# Substitutions in a minibinder against UPF0235 protein ENG12_04990

The target is UPF0235 protein ENG12_04990, from an Altiarchaeales archaeon.

Target sequence: MKVLKCIRSRKDGVVIDILVTPDSKREGFRYDEGSGRLRVWVSEPASKGKANKAILKKFSKIFGNCEIISGKSSRRKTILIKGACIEEVVRIFRRLE

Starting minibinder: NRKMTKGEMKAEIALLRDLLRQLLESKREAKEAGASEARIRLSNMLIGETRRKIRELERRLAQ

The two are predicted to dock like this:
Amino acid sequence: MKVLKCIRSRKDGVVIDILVTPDSKREGFRYDEGSGRLRVWVSEPASKGKANKAILKKFSKIFGNCEIISGKSSRRKTILIKGACIEEVVRIFRRLE
Amino acid sequence: NRKMTKGEMKAEIALLRDLLRQLLESKREAKEAGASEARIRLSNMLIGETRRKIRELERRLAQ
């Protein structure tokens, strides 16, 4: 599971390093070897926080309470899954593969 | 299902050992915080699976 390269446990939850591709007809996510980040496709444009809202909606549905803690104005972002343990995040990714 | 190279197996082992370290730390912290039996069972399951995967890759590298 190469996705493990972009996740890390913290005391306040689990962080995931992502790479956003906005304005996409494709949906979902996949580990991106080139960036070492989890690529996330969203249909929304990057502007006016629309992609950020879509990302948070998608991640919150899958993992629970989330926030963007770095890269709010960048395609390279870090998401915090608040209060999560690394075991639950790993199990969820295994099921989605 | 793609067959891994020896270099890819070595990289995967390193990543799994890092995951194992994180799982052991997460389990220790959970026990100190009084985590439920179910939470500890999840930790033990993932630790066991991770160790088994490492052993499998190590066996393949030795061939």

Every structure and every verdict on binding here comes from computation, not from experiment.

## M9I

What does M9I do in the binder's first helix? It is predicted to be tolerated, with essentially no change. Neither methionine nor isoleucine keeps a steady contact with the target, so the swap probably has little to act on. The starting design remains the incumbent.

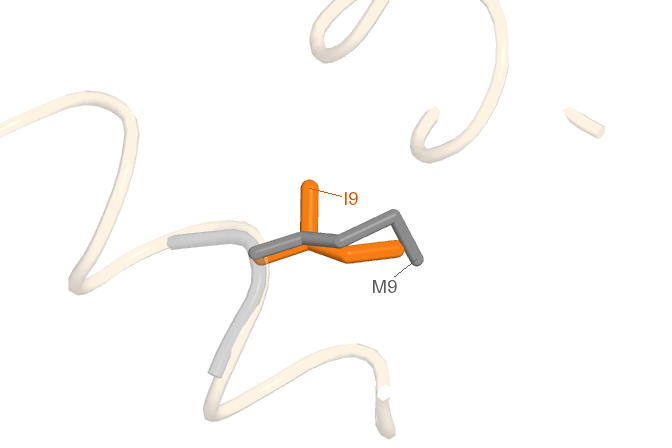
M9I, with the old binder laid onto the new pose and no target residue near enough to draw; close-ups show the old side chain in gray, the new in orange and target residues in blue. The close-ups each come from a single predicted structure, whose polar contacts are dashed; only those that persist from model to model count as bonds in the text.

## R39P

How does the second helix take R39P? The substitution is predicted to destabilize the complex. Arginine lies against the target's E87 and forms a salt bridge with it, whereas the variant cannot be placed on the target with confidence. Proline removes the positive charge and tends to disrupt helices, and either effect could matter. R39 stays.

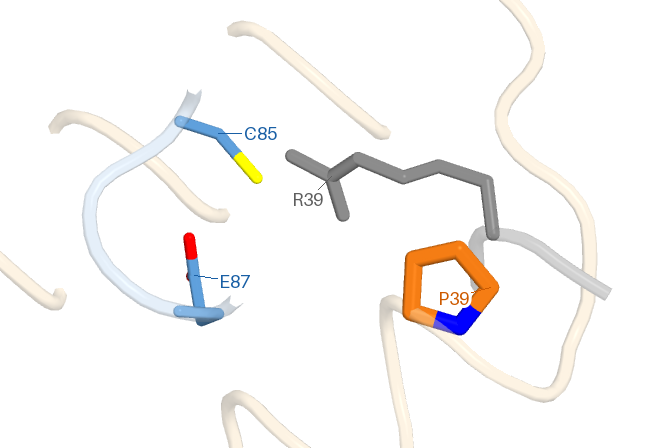
R39P with target residues C85 and E87.

## L23N

What comes of L23N, in the first helix? This variant is expected to be a weaker binder. Leucine rests against the target's E87, whose side chain has a short hydrocarbon stem beneath its charged tip. Asparagine is polar and may cover that stem poorly, though the variant's position is too uncertain to tell. Leucine is kept.

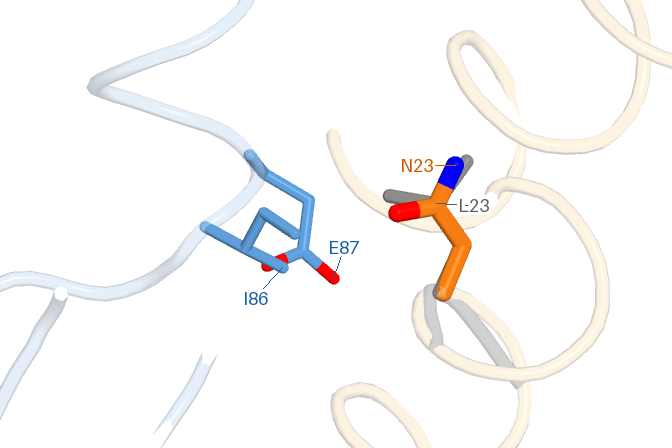
L23N laid onto the earlier design's pose, with target residues I86 and E87.

## L23R

And L23R, at the same position? It is predicted to be damaging. Arginine could in principle pair with the target's E87, but no reliable binding arrangement emerges. With both a neutral polar residue and a charged one falling short, the likely need here is compact, nonpolar packing. L23 stays.

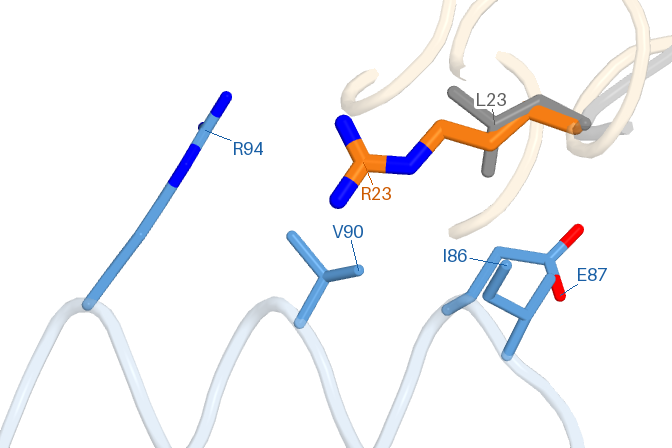
L23R laid onto the earlier design's pose, with target residues I86, E87, V90 and R94.

## L19R

What happens with L19R, one turn earlier in the helix? The substitution is predicted to destabilize the complex. The binder's leucine makes a hydrophobic contact with the target's L4, and with arginine the docking becomes uncertain. A charged group is probably a poor match for this greasy surface. The starting design is still the incumbent.

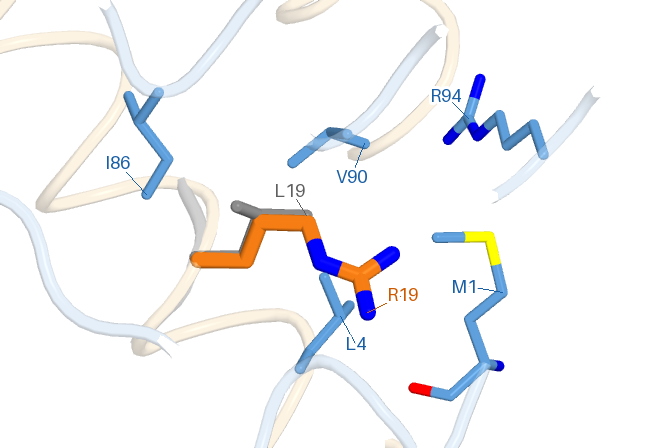
L19R laid onto the earlier design's pose, with target residues M1, L4, I86, V90 and R94.

## L15F

How does L15F fare, another turn back? It is predicted to be strongly advantageous. Leucine packs only against the target's K5, while phenylalanine reaches both L4 and K5. The broad ring plausibly covers more nonpolar surface, including the lysine's hydrocarbon stem. The binder's L19 loses its packing against L4, but the variant still becomes the incumbent, and F15 is carried forward.

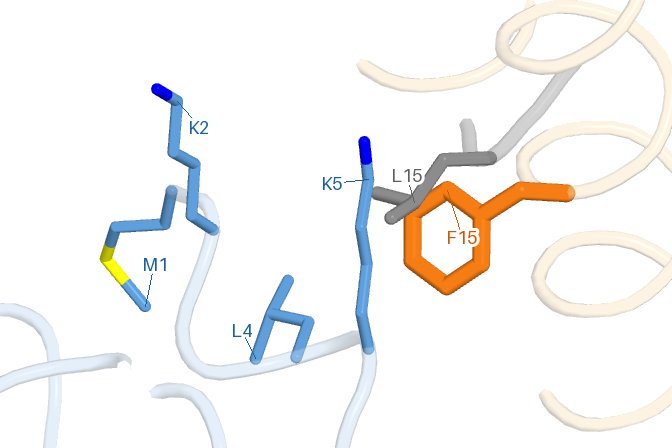
L15F with target residues M1, K2, L4 and K5.

## R39E

What does reversing a charge with R39E do? The variant is expected to be a much weaker binder. In the incumbent, R39 lies against the target's C85 and E87 and forms a salt bridge with the latter. Glutamate leaves no trustworthy model of the complex, probably because it turns that attraction into repulsion. Arginine is retained.

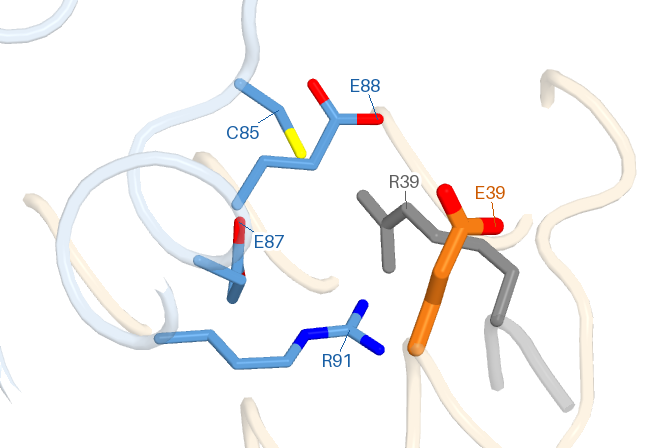
R39E with target residues C85, E87, E88 and R91.

## L42D

What about L42D, in the second helix? It is predicted to be damaging. Leucine packs against the target's E87 and R91, and aspartate trades both contacts for a salt bridge with R91. The new ion pair apparently does not repay the lost packing, and it also brings a negative charge near E87. L42 stays.

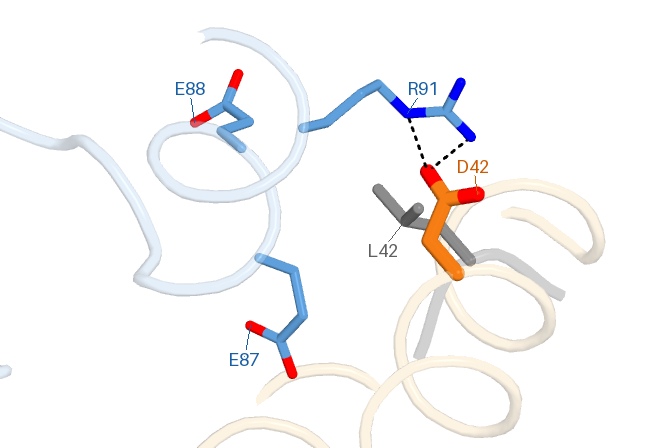
L42D with target residues E87, E88 and R91.

## Q22L

How does the first helix respond to Q22L? The substitution is predicted to destabilize the complex severely. Glutamine donates or accepts a hydrogen bond at the backbone of the target's S9, in a strand, and also rests against I86. Leucine's side chain cannot make such a bond, which may be why the variant finds no convincing placement. The incumbent holds.

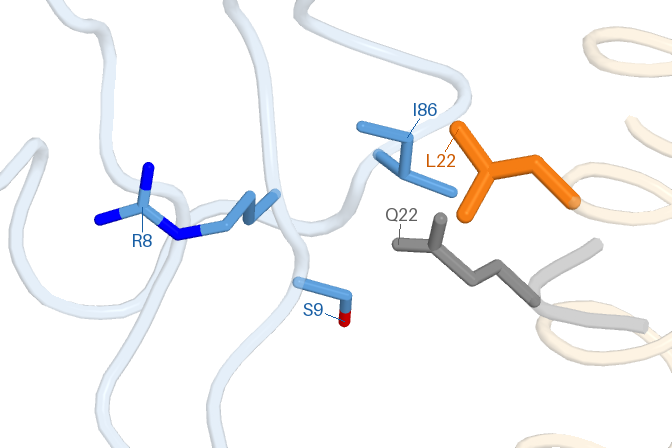
Q22L with target residues R8, S9 and I86.

## K27Q

What follows from K27Q, farther along that helix? It is predicted to be very damaging. Lysine and glutamine both only graze the target's E87, so the contacts do not explain the result. Losing a positive charge near that glutamate is one possible cause. K27 is kept.

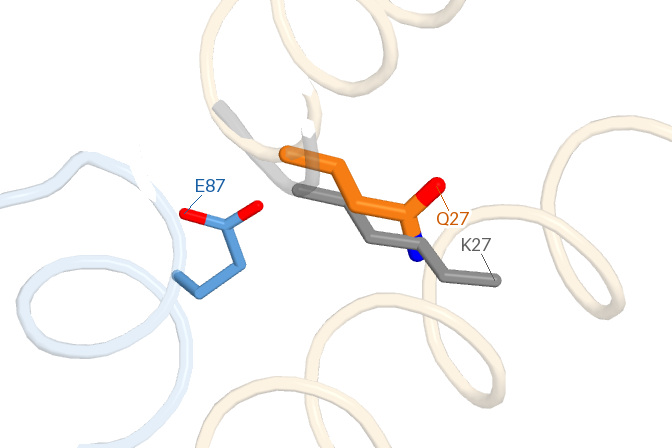
K27Q with target residue E87.

## S43T

Does S43T, which adds one methyl group in the second helix, make a difference? The variant is expected to be a far weaker binder. Serine sits against the target's E87 and hydrogen-bonds to it. Threonine retains a hydroxyl, yet its complex cannot be modelled with confidence. The extra methyl may crowd a tight spot, and branching near the backbone also suits helices poorly. Serine stays.

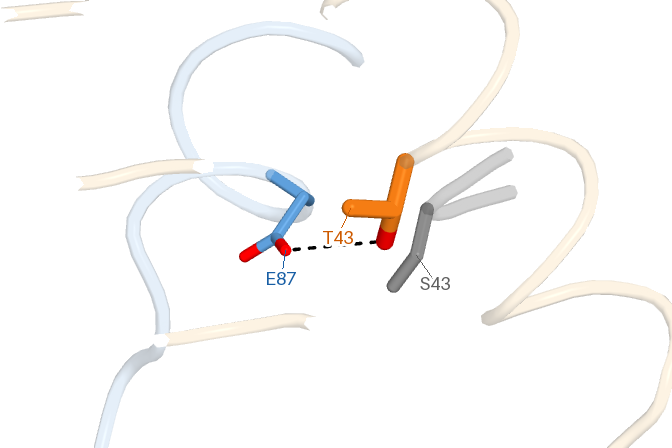
S43T with target residue E87.

## L19F

What does L19F do alongside the binder's F15? It is predicted to stabilize the complex substantially. In the incumbent, L19 only brushes the target's L4 and I86, while phenylalanine packs against both and against V90. The ring seems to fill a hydrophobic patch that leucine underfills and that arginine suited poorly.

The binder's K53 also comes close to the target's R94, a meeting of like charges that does not cancel the predicted gain. This variant, carrying L15F/L19F, is the new incumbent.

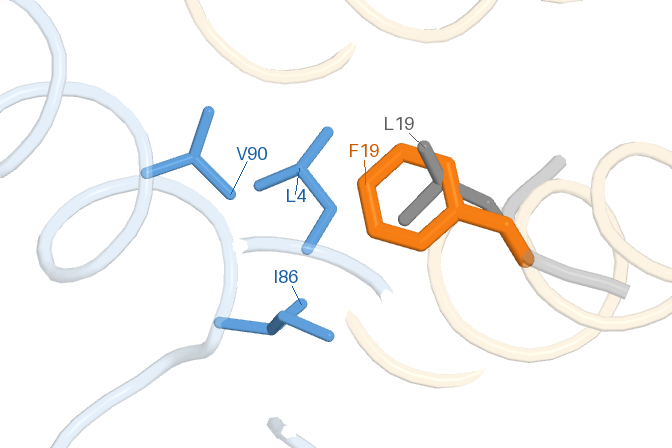
L19F with target residues L4, I86 and V90.

## Q22N

What is the effect of shortening a side chain with Q22N? It is predicted to be highly damaging. Glutamine hydrogen-bonds to the backbone of the target's S9 and packs against S9 and I86. Asparagine has the same amide but holds no lasting contact, and the binder's F19 also loses its packing against V90. Taken with Q22L, this suggests that the position needs both the amide and the length to deliver it. Q22 stays.

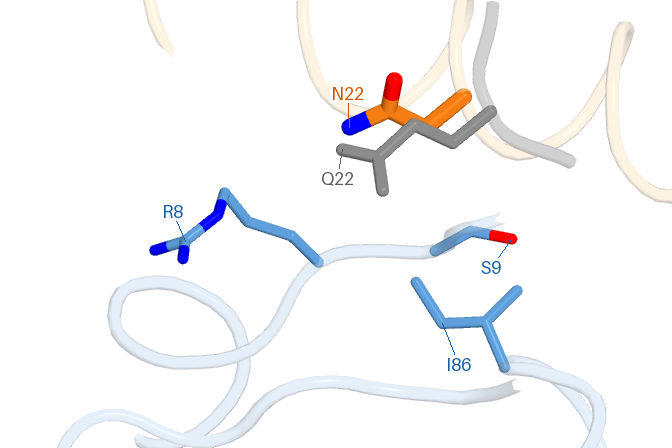
Q22N with target residues R8, S9 and I86.

## F19Y

How does F19Y compare? It is predicted to be tolerated, leaving the design about level with the incumbent. Tyrosine packs against the same target residues as phenylalanine: L4, I86 and V90. The ring appears to do the work, while the hydroxyl brings no evident benefit or cost. F19 is kept.

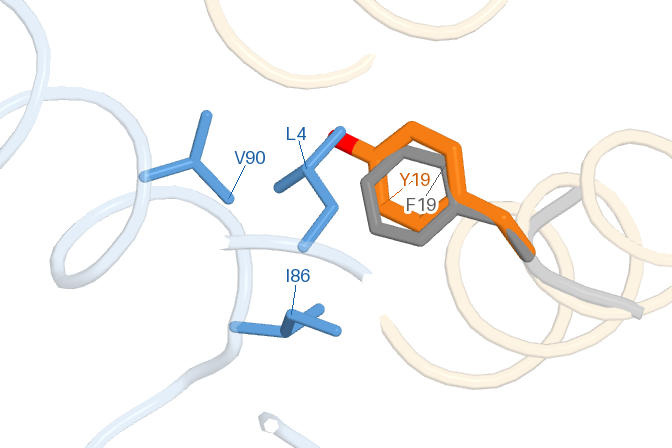
F19Y with target residues L4, I86 and V90.

## R39M

Where does R39M, with its long, neutral side chain, leave the design? The variant is expected to be a much weaker binder. Methionine still lies against the target's C85 but loses arginine's packing and salt bridge with E87, and the binder's F19 no longer packs against V90. Proline, glutamate and methionine all lack the positive charge, which points to the pairing with E87 as arginine's key contribution. The incumbent is unchanged.

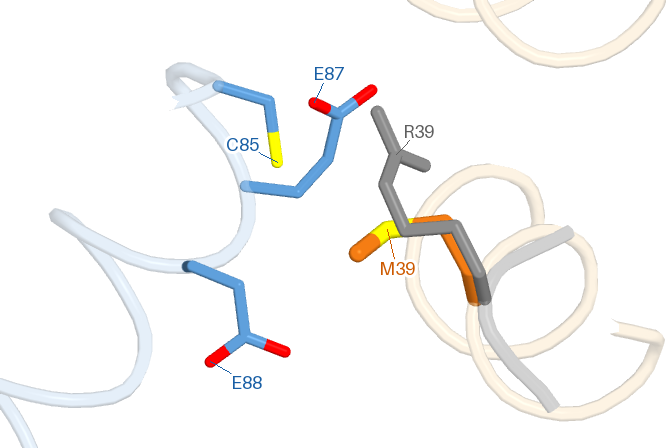
R39M with target residues C85, E87 and E88.

## S26D

What does S26D bring to the first helix? It is predicted to destabilize the complex sharply. Serine hydrogen-bonds to the target's E87, while the aspartate variant has no dependable bound position. Replacing a hydroxyl with a carboxylate probably removes a hydrogen-bond donor and sets two negative charges side by side. S26 is retained.

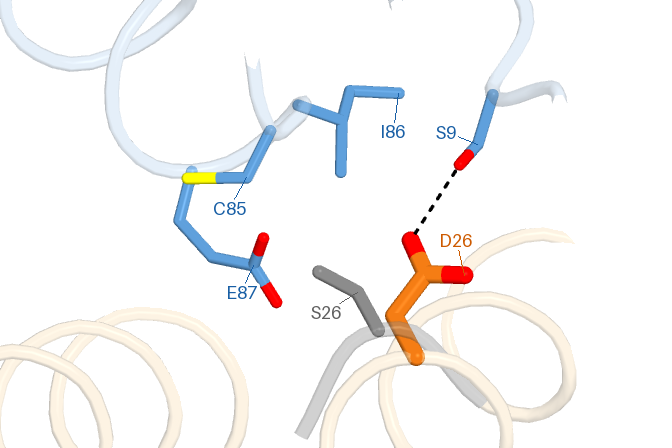
S26D with target residues S9, C85, I86 and E87.

## L46N

How does L46N play out in the second helix? The substitution is predicted to be severely damaging. Leucine packs against the target's E87 and V90, and asparagine gives up both for a hydrogen bond to R94. As with L42D, a new polar contact seems to be poor compensation for lost nonpolar packing. Leucine stays.

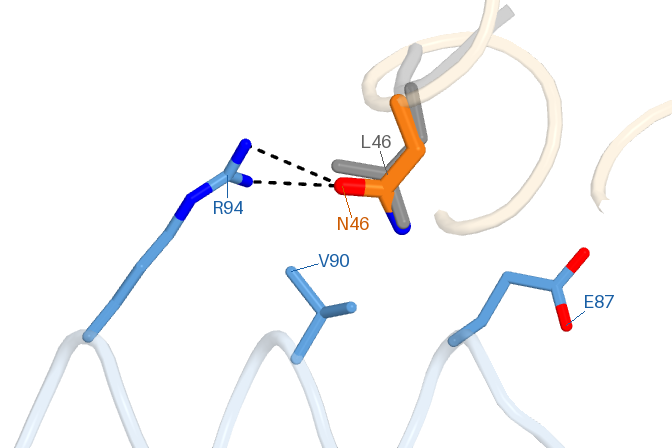
L46N with target residues E87, V90 and R94.

## What this target wants from a binder

The best design overall carries L15F/L19F. Its interface is modelled with confidence, and it is expected to be a much stronger binder than the starting design.

Final sequence: NRKMTKGEMKAEIAFLRDFLRQLLESKREAKEAGASEARIRLSNMLIGETRRKIRELERRLAQ

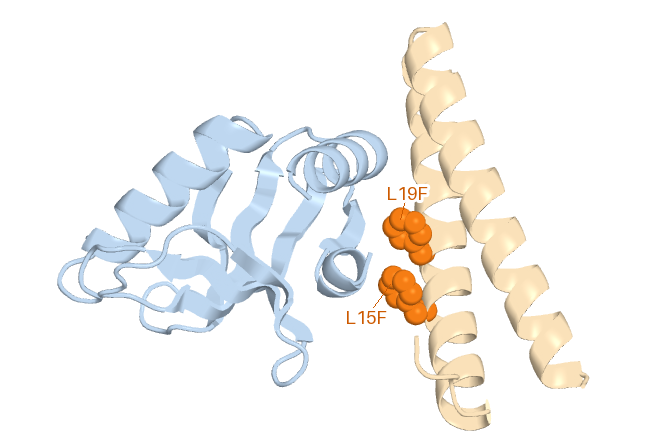
The whole final complex, with the target in pale blue, the binder in pale orange and the side chains that differ from the start as orange spheres.

The predictions favor aromatic rings on the binder's first helix, over the target's L4, K5, I86 and V90. Phenylalanine suits position 15, and phenylalanine or tyrosine suits position 19. Next to them, position 22 does best with glutamine, which is long and polar enough to hydrogen-bond to the backbone of the target's S9.

They also favor surrounding the target's E87 from both binder helices. R39 supplies a positive charge, S26 and S43 supply small hydrogen-bonding side chains, and L23, L42 and L46 supply nonpolar packing, with the last two extending to the target's R91 and V90, respectively. The binder's K27 is worth keeping too, although its role is unclear. The final model also has salt bridges from the binder's E12 to the target's K5 and from the binder's E49 to the target's R94, but no variant tests them.

The predictions argue against placing acidic residues near the target's E87, removing the charge at binder position 39, or exchanging the packing leucines for polar or charged residues, even when a new bond forms. Conservative swaps need care as well: Q22N and S43T keep their functional groups, yet both are predicted to weaken binding greatly.